# A nanobody meets a proline loop

A proline sits in a short loop of the Tox-REase-5 domain-containing protein from Gordonia bronchialis, offering a rigid, nonpolar ring for a binder to pack against. This design run began with a nanobody modelled around it. All structures and changes in binding here came from computation, not measurement.

Target sequence: MIAIGAARFDGRAPDGVLVSTFSGYDPKVTSAGTFTLSWPGTGEMVQRAQTQIRATSDPIRWVFDGKRAADAAVALLRSEGITGIQVVHVPA

Starting nanobody: QVQLVESGGGLVQAGGSLRLSCAASGITSSINAMGWYRQAPGKERELVAGISLGDGSTYYADSVKGRFTISRDNAKNTVYLQMNSLKPEDTAVYYCAAVRSGSAFVDYWGQGTQVTVSS

The two are predicted to dock like this:
Amino acid sequence: MIAIGAARFDGRAPDGVLVSTFSGYDPKVTSAGTFTLSWPGTGEMVQRAQTQIRATSDPIRWVFDGKRAADAAVALLRSEGITGIQVVHVPA
Amino acid sequence: QVQLVESGGGLVQAGGSLRLSCAASGITSSINAMGWYRQAPGKERELVAGISLGDGSTYYADSVKGRFTISRDNAKNTVYLQMNSLKPEDTAVYYCAAVRSGSAFVDYWGQGTQVTVSS
């Protein structure tokens, strides 16, 4: 765990990228392929992203073990105008 | 499969220098970054220095900036950590690490090499 101001990260990869991992999020993705605003986790992800990009200019990577969740997270960050976070799907 | 083998650890007096080496072997074509982590007893493993094998950019932990230098030898798939002005708080097991393109975090770890800095 790495703390930079209020931001938290699971680790730093050898290329210097700050990493956050998200496991088991696919069940929260709707049939439309989105995280709904009624799910508290949606707002929590947005707030986490905003806190992270404010805390550092270092590259940030969000890693999902599920592809549906990764795609939905890309859409969520885009809809919130958040840039500076690379979202990747890495199967478990 | 990739194997990482560290060498160059040992005992050194404060103010001294050591050079660590990490040789990568096996299927290395997908590795896009390598680095050095360290772990002191009772502490979490931390990234000390890293290098991108693509563009050569480097990362250093604040605690080692100006004292440690990471470099690579493309011909040998080897990275080095030159450690100067060593302090007792640099005492730790140093691990070589490698990450593949498209991967989340570290894919391969070395076995570790002990660095001990005495006053």

Numbering is sequential along each chain rather than by an antibody scheme. The target's Pro14 and Asp15 lay in the loop, with Arg12, Ala13, Arg61, Val63 and Val90 on strands. The nanobody met them with all three CDR loops and its framework. At each step, a script made swaps in the parent sequence, the best design so far.

## Step 1: G50V and F105Y

The binder's Gly50, in CDR2, grazed the target's Pro14, while Phe105, in CDR3, lay against Gly11, Arg12 and Ala13. Summary for this pair: a large predicted setback. No reliable binding arrangement emerged. Glycine has only a hydrogen for a side chain, so valine may have crowded the loop.

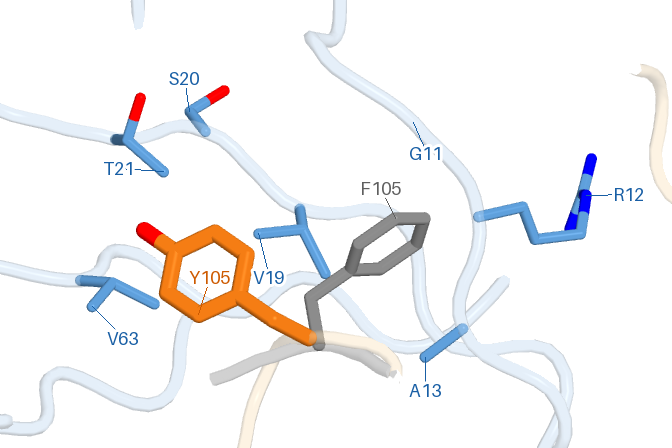
F105Y overlaid on the parent's pose near Gly11, Arg12 and Ala13, with the old side chain gray, the new one orange and target residues blue. In every panel, a dashed line is a polar contact in that particular model; a bond that most other predictions lack is treated as absent in the text.

## Step 2: G50T and Y59V

Gly50 changed alongside CDR2's Tyr59, which hydrogen-bonded to the target's Arg12 and packed against Arg12 and Gly16. Basically, these swaps pushed predicted binding far downward. The complex was too uncertain to read, but valine cannot supply tyrosine's hydroxyl, and threonine added bulk near Pro14.

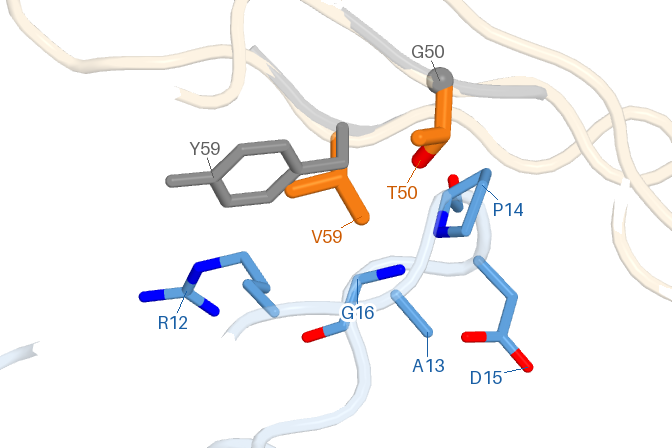
Y59V and G50T overlaid on the parent's pose beside target residues Arg12 through Gly16.

## Step 3: G50K and F105L

Consider lysine for Gly50, beside Pro14, and leucine for Phe105, against Gly11 through Ala13. Predicted affinity fell steeply, with no dependable pose. Three different replacements for Gly50 had now accompanied large drops, suggesting little room there.

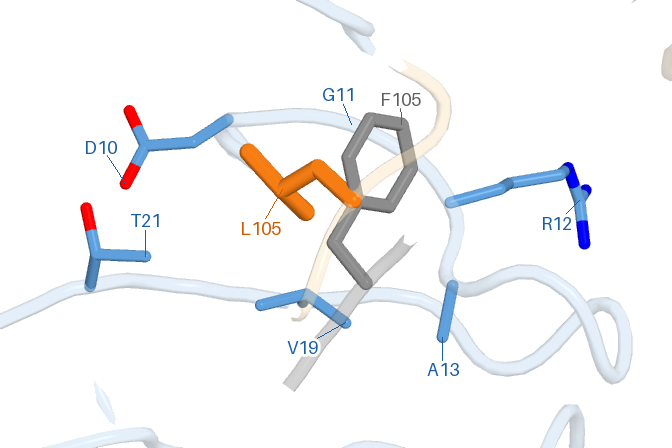
F105L near the target's Gly11, Arg12 and Ala13.

## Step 4: G35F and V99F

CDR1's Gly35 brushed the target's Pro14, and CDR3's Val99 packed against it. Summary for the two phenylalanines: a major computed setback. The nanobody found no convincing placement, perhaps because the added rings overfilled the space around the proline.

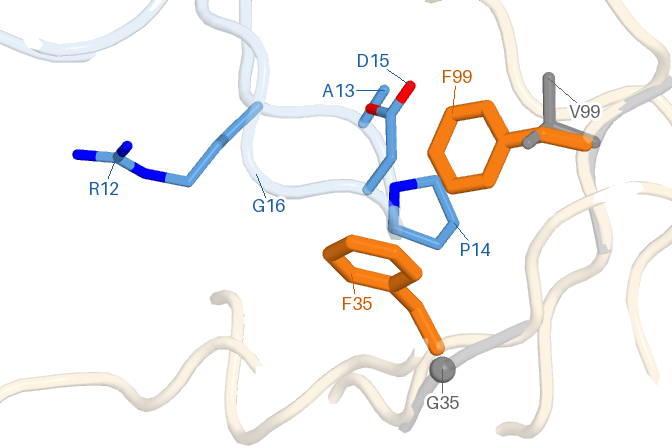
V99F and G35F overlaid on the parent's pose around the target's Pro14.

## Step 5: V99L and S103V

Val99 rested on Pro14, while CDR3's Ser103 skimmed the target's Arg61 and Val90. Basically, this pair pushed predicted binding upward, and it became the parent sequence. Leu99 still packed on Pro14, and Val103 only grazed Val90. Leucine's extra reach may have improved the fit, though neither swap was tested alone.

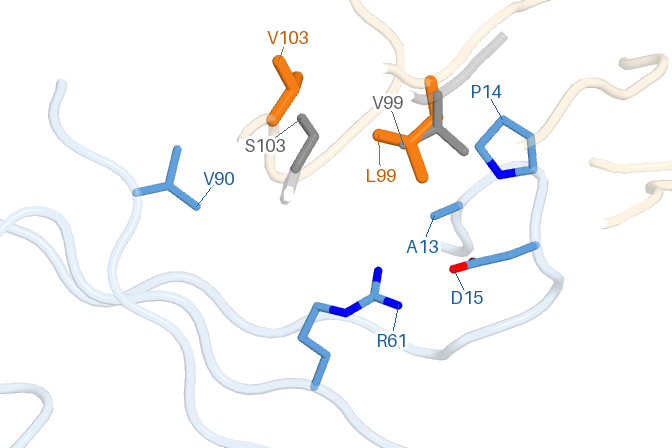
V99L and S103V with the target's Pro14, Asp15, Arg61 and Val90.

## Step 6: A33K and G102L

Consider CDR1's Ala33, which packed on Pro14 and Asp15, and CDR3's Gly102, which brushed Val90. Swapping them lowered predicted affinity. Lys33 touched only Asp15, and Leu102 made no lasting contact. The binder's Tyr59 gained Asp15, but its Tyr37 lost Pro14. Lysine can pair with aspartate, yet any such attraction apparently did not offset the looser hold on the proline.

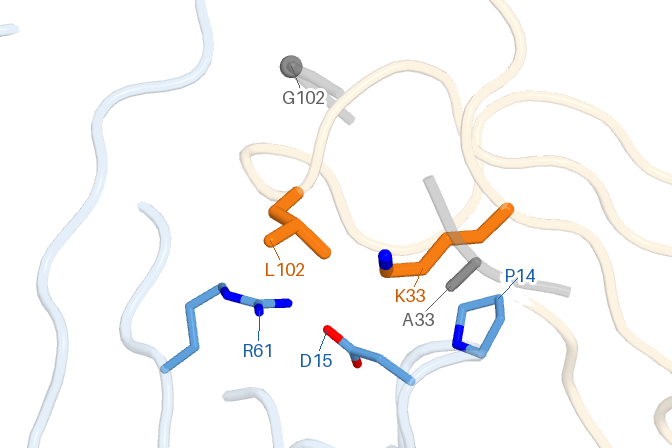
A33K and G102L with the target's Pro14, Asp15 and Arg61.

## Step 7: Y59W and V103M

Tyr59 held the target's Arg12 and Gly16, while Val103 lightly met Val90. Summary for these swaps: a large setback in predicted binding. No trustworthy pose remained. Tryptophan is aromatic too, but its wider ring and missing hydroxyl may have suited Arg12 poorly.

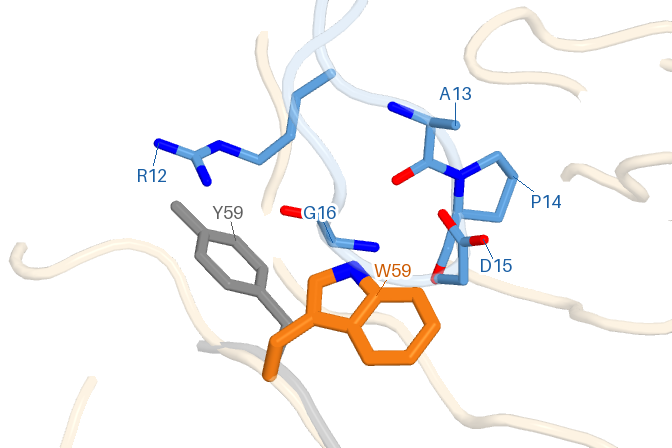
Y59W overlaid on the parent's pose near the target's Arg12 and Gly16.

## Step 8: A97T and A104M

In CDR3, Ala97 grazed the target's Pro14 and Ala104 packed on Val63. Basically, the pair pushed computed binding sharply downward, leaving the placement unresolved. Either larger side chain could have kept CDR3 from lying close to the target.

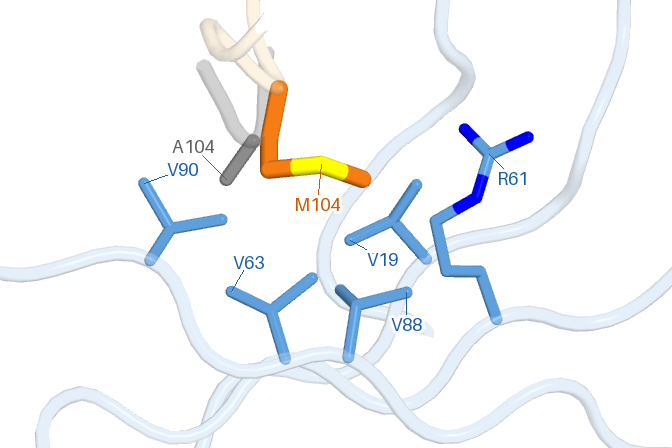
A104M near the target's Arg61, Val63 and Val90.

## Step 9: M34G and F105Y

Consider CDR1's Met34, at the edge of Pro14, and Phe105, which in this parent lay on Asp10, Gly11 and Val19. Replacing both reduced expected affinity. Gly34 still brushed Pro14, and Tyr105 packed on Gly11 through Ala13. Position 34 usually faces into a nanobody's core, so glycine may have loosened the fold. Tyr105 was compatible with a pose here, casting more suspicion on G50V in step 1.

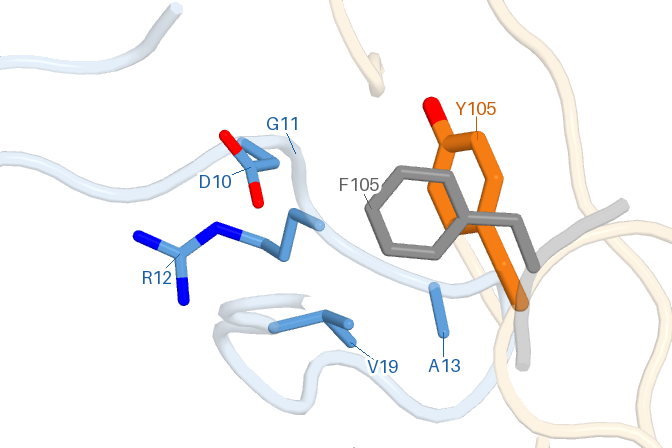
F105Y with the target's Asp10 through Ala13 and Val19.

## Step 10: T28I and V103S

CDR1's Thr28 had no steady contact with the target, and Val103 only skimmed Val90. Summary for T28I with the return to serine: a large predicted improvement, making this the parent sequence.

Ile28 also stayed clear of the target, while Ser103 brushed Arg61 and Val90. Elsewhere, the binder's Glu44 regained a hydrogen bond to the target's Met1 backbone, Leu99 reached Asp15, and Ala104's backbone hydrogen-bonded to Arg61. The loops may have settled differently, but the contacts do not show which swap was responsible.

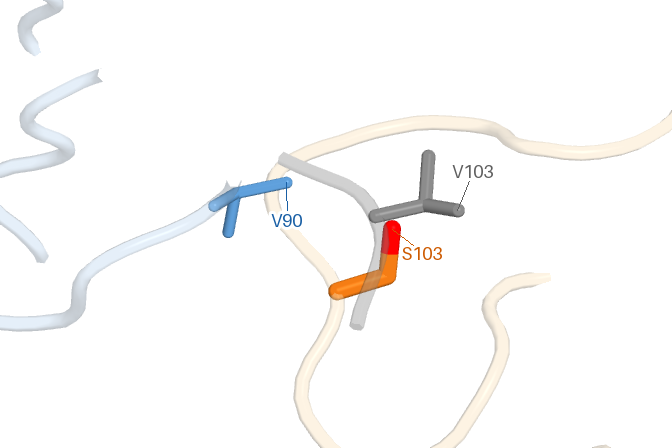
V103S beside the target's Val90.

## Step 11: L99A and F105L

Leu99 covered the target's Pro14 and Asp15, and Phe105 now lay on Arg12 and Ala13. Basically, shrinking both pushed predicted binding downward. Ala99 kept Pro14 but lost Asp15. Leu105 touched Gly11 through Ala13 and Val19, yet Ala104's bond to Arg61 disappeared, suggesting that CDR3 had shifted.

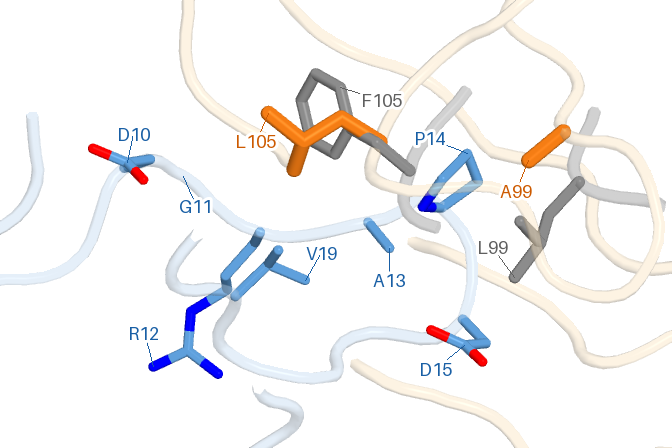
F105L and L99A along the target's Gly11 through Asp15 and Val19.

## Step 12: G50D and A97G

Consider aspartate for Gly50 and glycine for Ala97, both on the fringe of the target's Pro14. Modelled affinity dropped heavily, and no credible pose formed. Aspartate may have crowded the loop like the other Gly50 replacements, while bringing a like charge near Asp15.

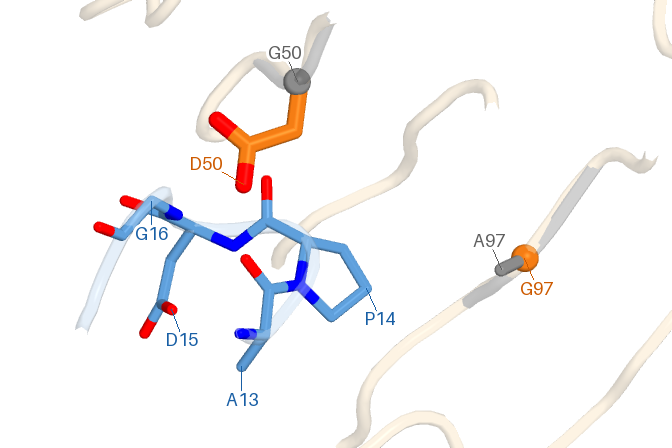
G50D and A97G overlaid on the parent's pose near the target's Pro14 and Asp15.

## Step 13: G35S and V106L

Gly35 brushed the target's Pro14, and CDR3's Val106 packed against it. Summary for this pair: a severe predicted setback, without a reliable pose. Each swap added only a little bulk, hinting at a snug fit around the proline.

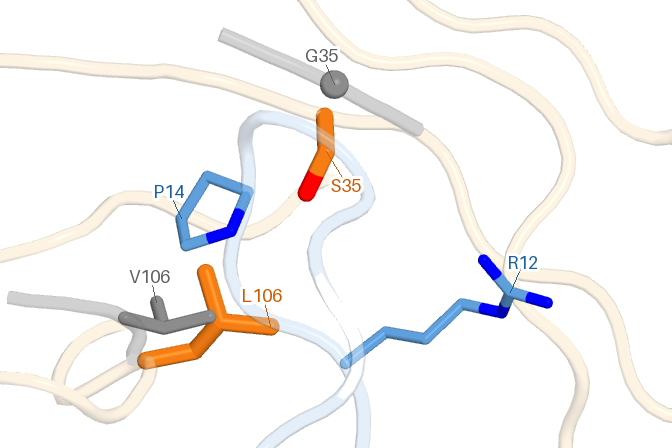
V106L and G35S near the target's Arg12 and Pro14.

## Step 14: A33P and S103F

Ala33 sat on Pro14 and Asp15, while Ser103 grazed Arg61 and Val90. Basically, these swaps pushed expected binding far downward. Pro33 kept alanine's contacts and Phe103 packed on Val90, although Leu99 lost Asp15. That hardly explains so large a drop; proline may have strained the CDR1 backbone.

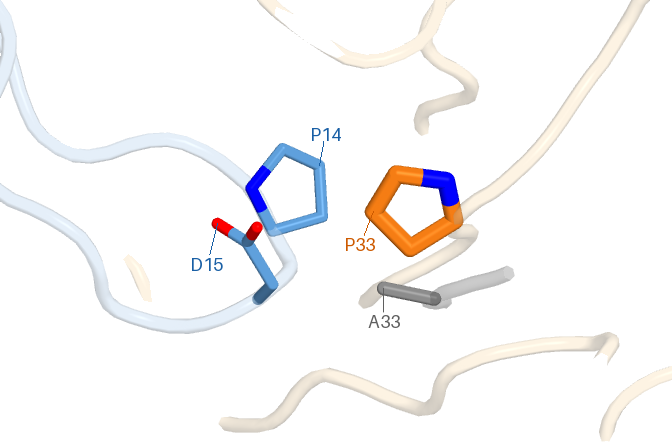
A33P beside the target's Pro14 and Asp15.

## Step 15: M34V and Y59D

Consider valine for Met34, at Pro14's edge, and aspartate for Tyr59, the partner of Arg12 and Gly16. Predicted affinity was greatly lowered. Val34 still grazed Pro14, but Asp59 touched only Gly16. Despite its complementary charge, aspartate was probably too short to replace tyrosine's ring and hydroxyl at Arg12.

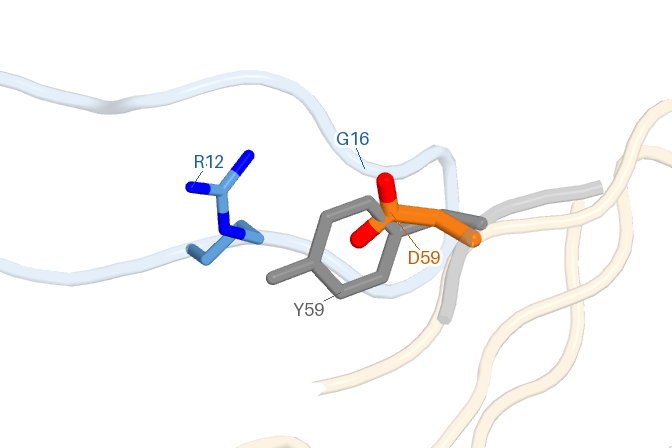
Y59D with the target's Arg12 and Gly16.

## Step 16: G102Y and F105L

Gly102 skimmed the target's Val90, and Phe105 rested on Arg12 and Ala13. Summary for these swaps: a computed setback. Tyr102 merely brushed Val90, while Leu105 added Gly11 and Val19. As in step 11, Ala104 lost its bond to Arg61, suggesting that phenylalanine helped position the neighboring backbone.

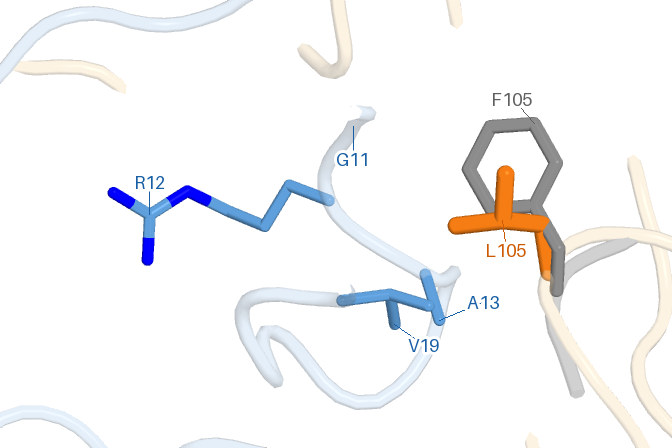
F105L with the target's Gly11, Arg12, Ala13 and Val19.

## Step 17: A104E and V106M

Ala104 packed on the target's Val63 and bonded to Arg61 through its backbone, while Val106 lay on Pro14. Basically, the pair pushed predicted binding steeply downward, and no clear pose survived. Both longer side chains may have crowded the interface, whatever attraction glutamate had for Arg61.

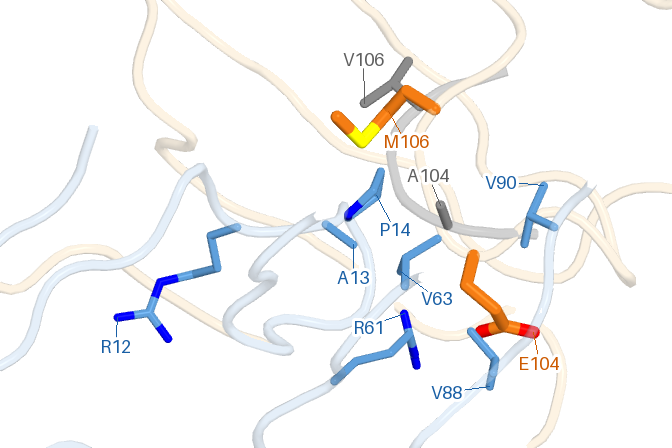
A104E and V106M near the target's Pro14, Arg61 and Val63.

## What this target wants

The best design came from step 10 and differed from the start only by T28I and V99L. Its predicted binding was far better, though confidence in the modelled interface was moderate.

Final nanobody: QVQLVESGGGLVQAGGSLRLSCAASGIISSINAMGWYRQAPGKERELVAGISLGDGSTYYADSVKGRFTISRDNAKNTVYLQMNSLKPEDTAVYYCAALRSGSAFVDYWGQGTQVTVSS

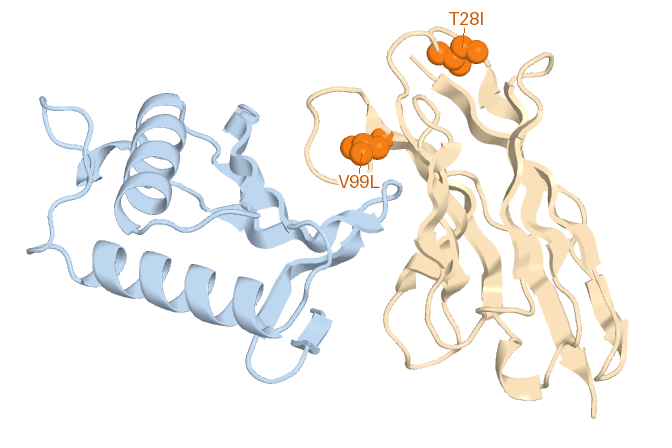
The final complex, with the target pale blue, the binder pale orange and the side chains changed by T28I and V99L as orange spheres.

The predictions favor a close, largely nonpolar cradle for the target's Pro14, built from the binder's Ala33, Tyr37, Leu47, Leu99 and Val106, with small residues at 35, 50 and 97. At the target's Arg12, they favor Tyr59's ring and hydroxyl, with Phe105 packing nearby. The framework's Tyr37 and Glu44, never varied, hydrogen-bonded to the target's backbone at Arg12 and Met1. A compact Ala104 suited Val63 and let its backbone meet Arg61.

Because swaps came in pairs, these preferences remain inferences. The predictions argue against extra bulk at 35, 50, 104 and 106, large side chains at 102 and 103, and trading close packing for a hoped-for charge pair.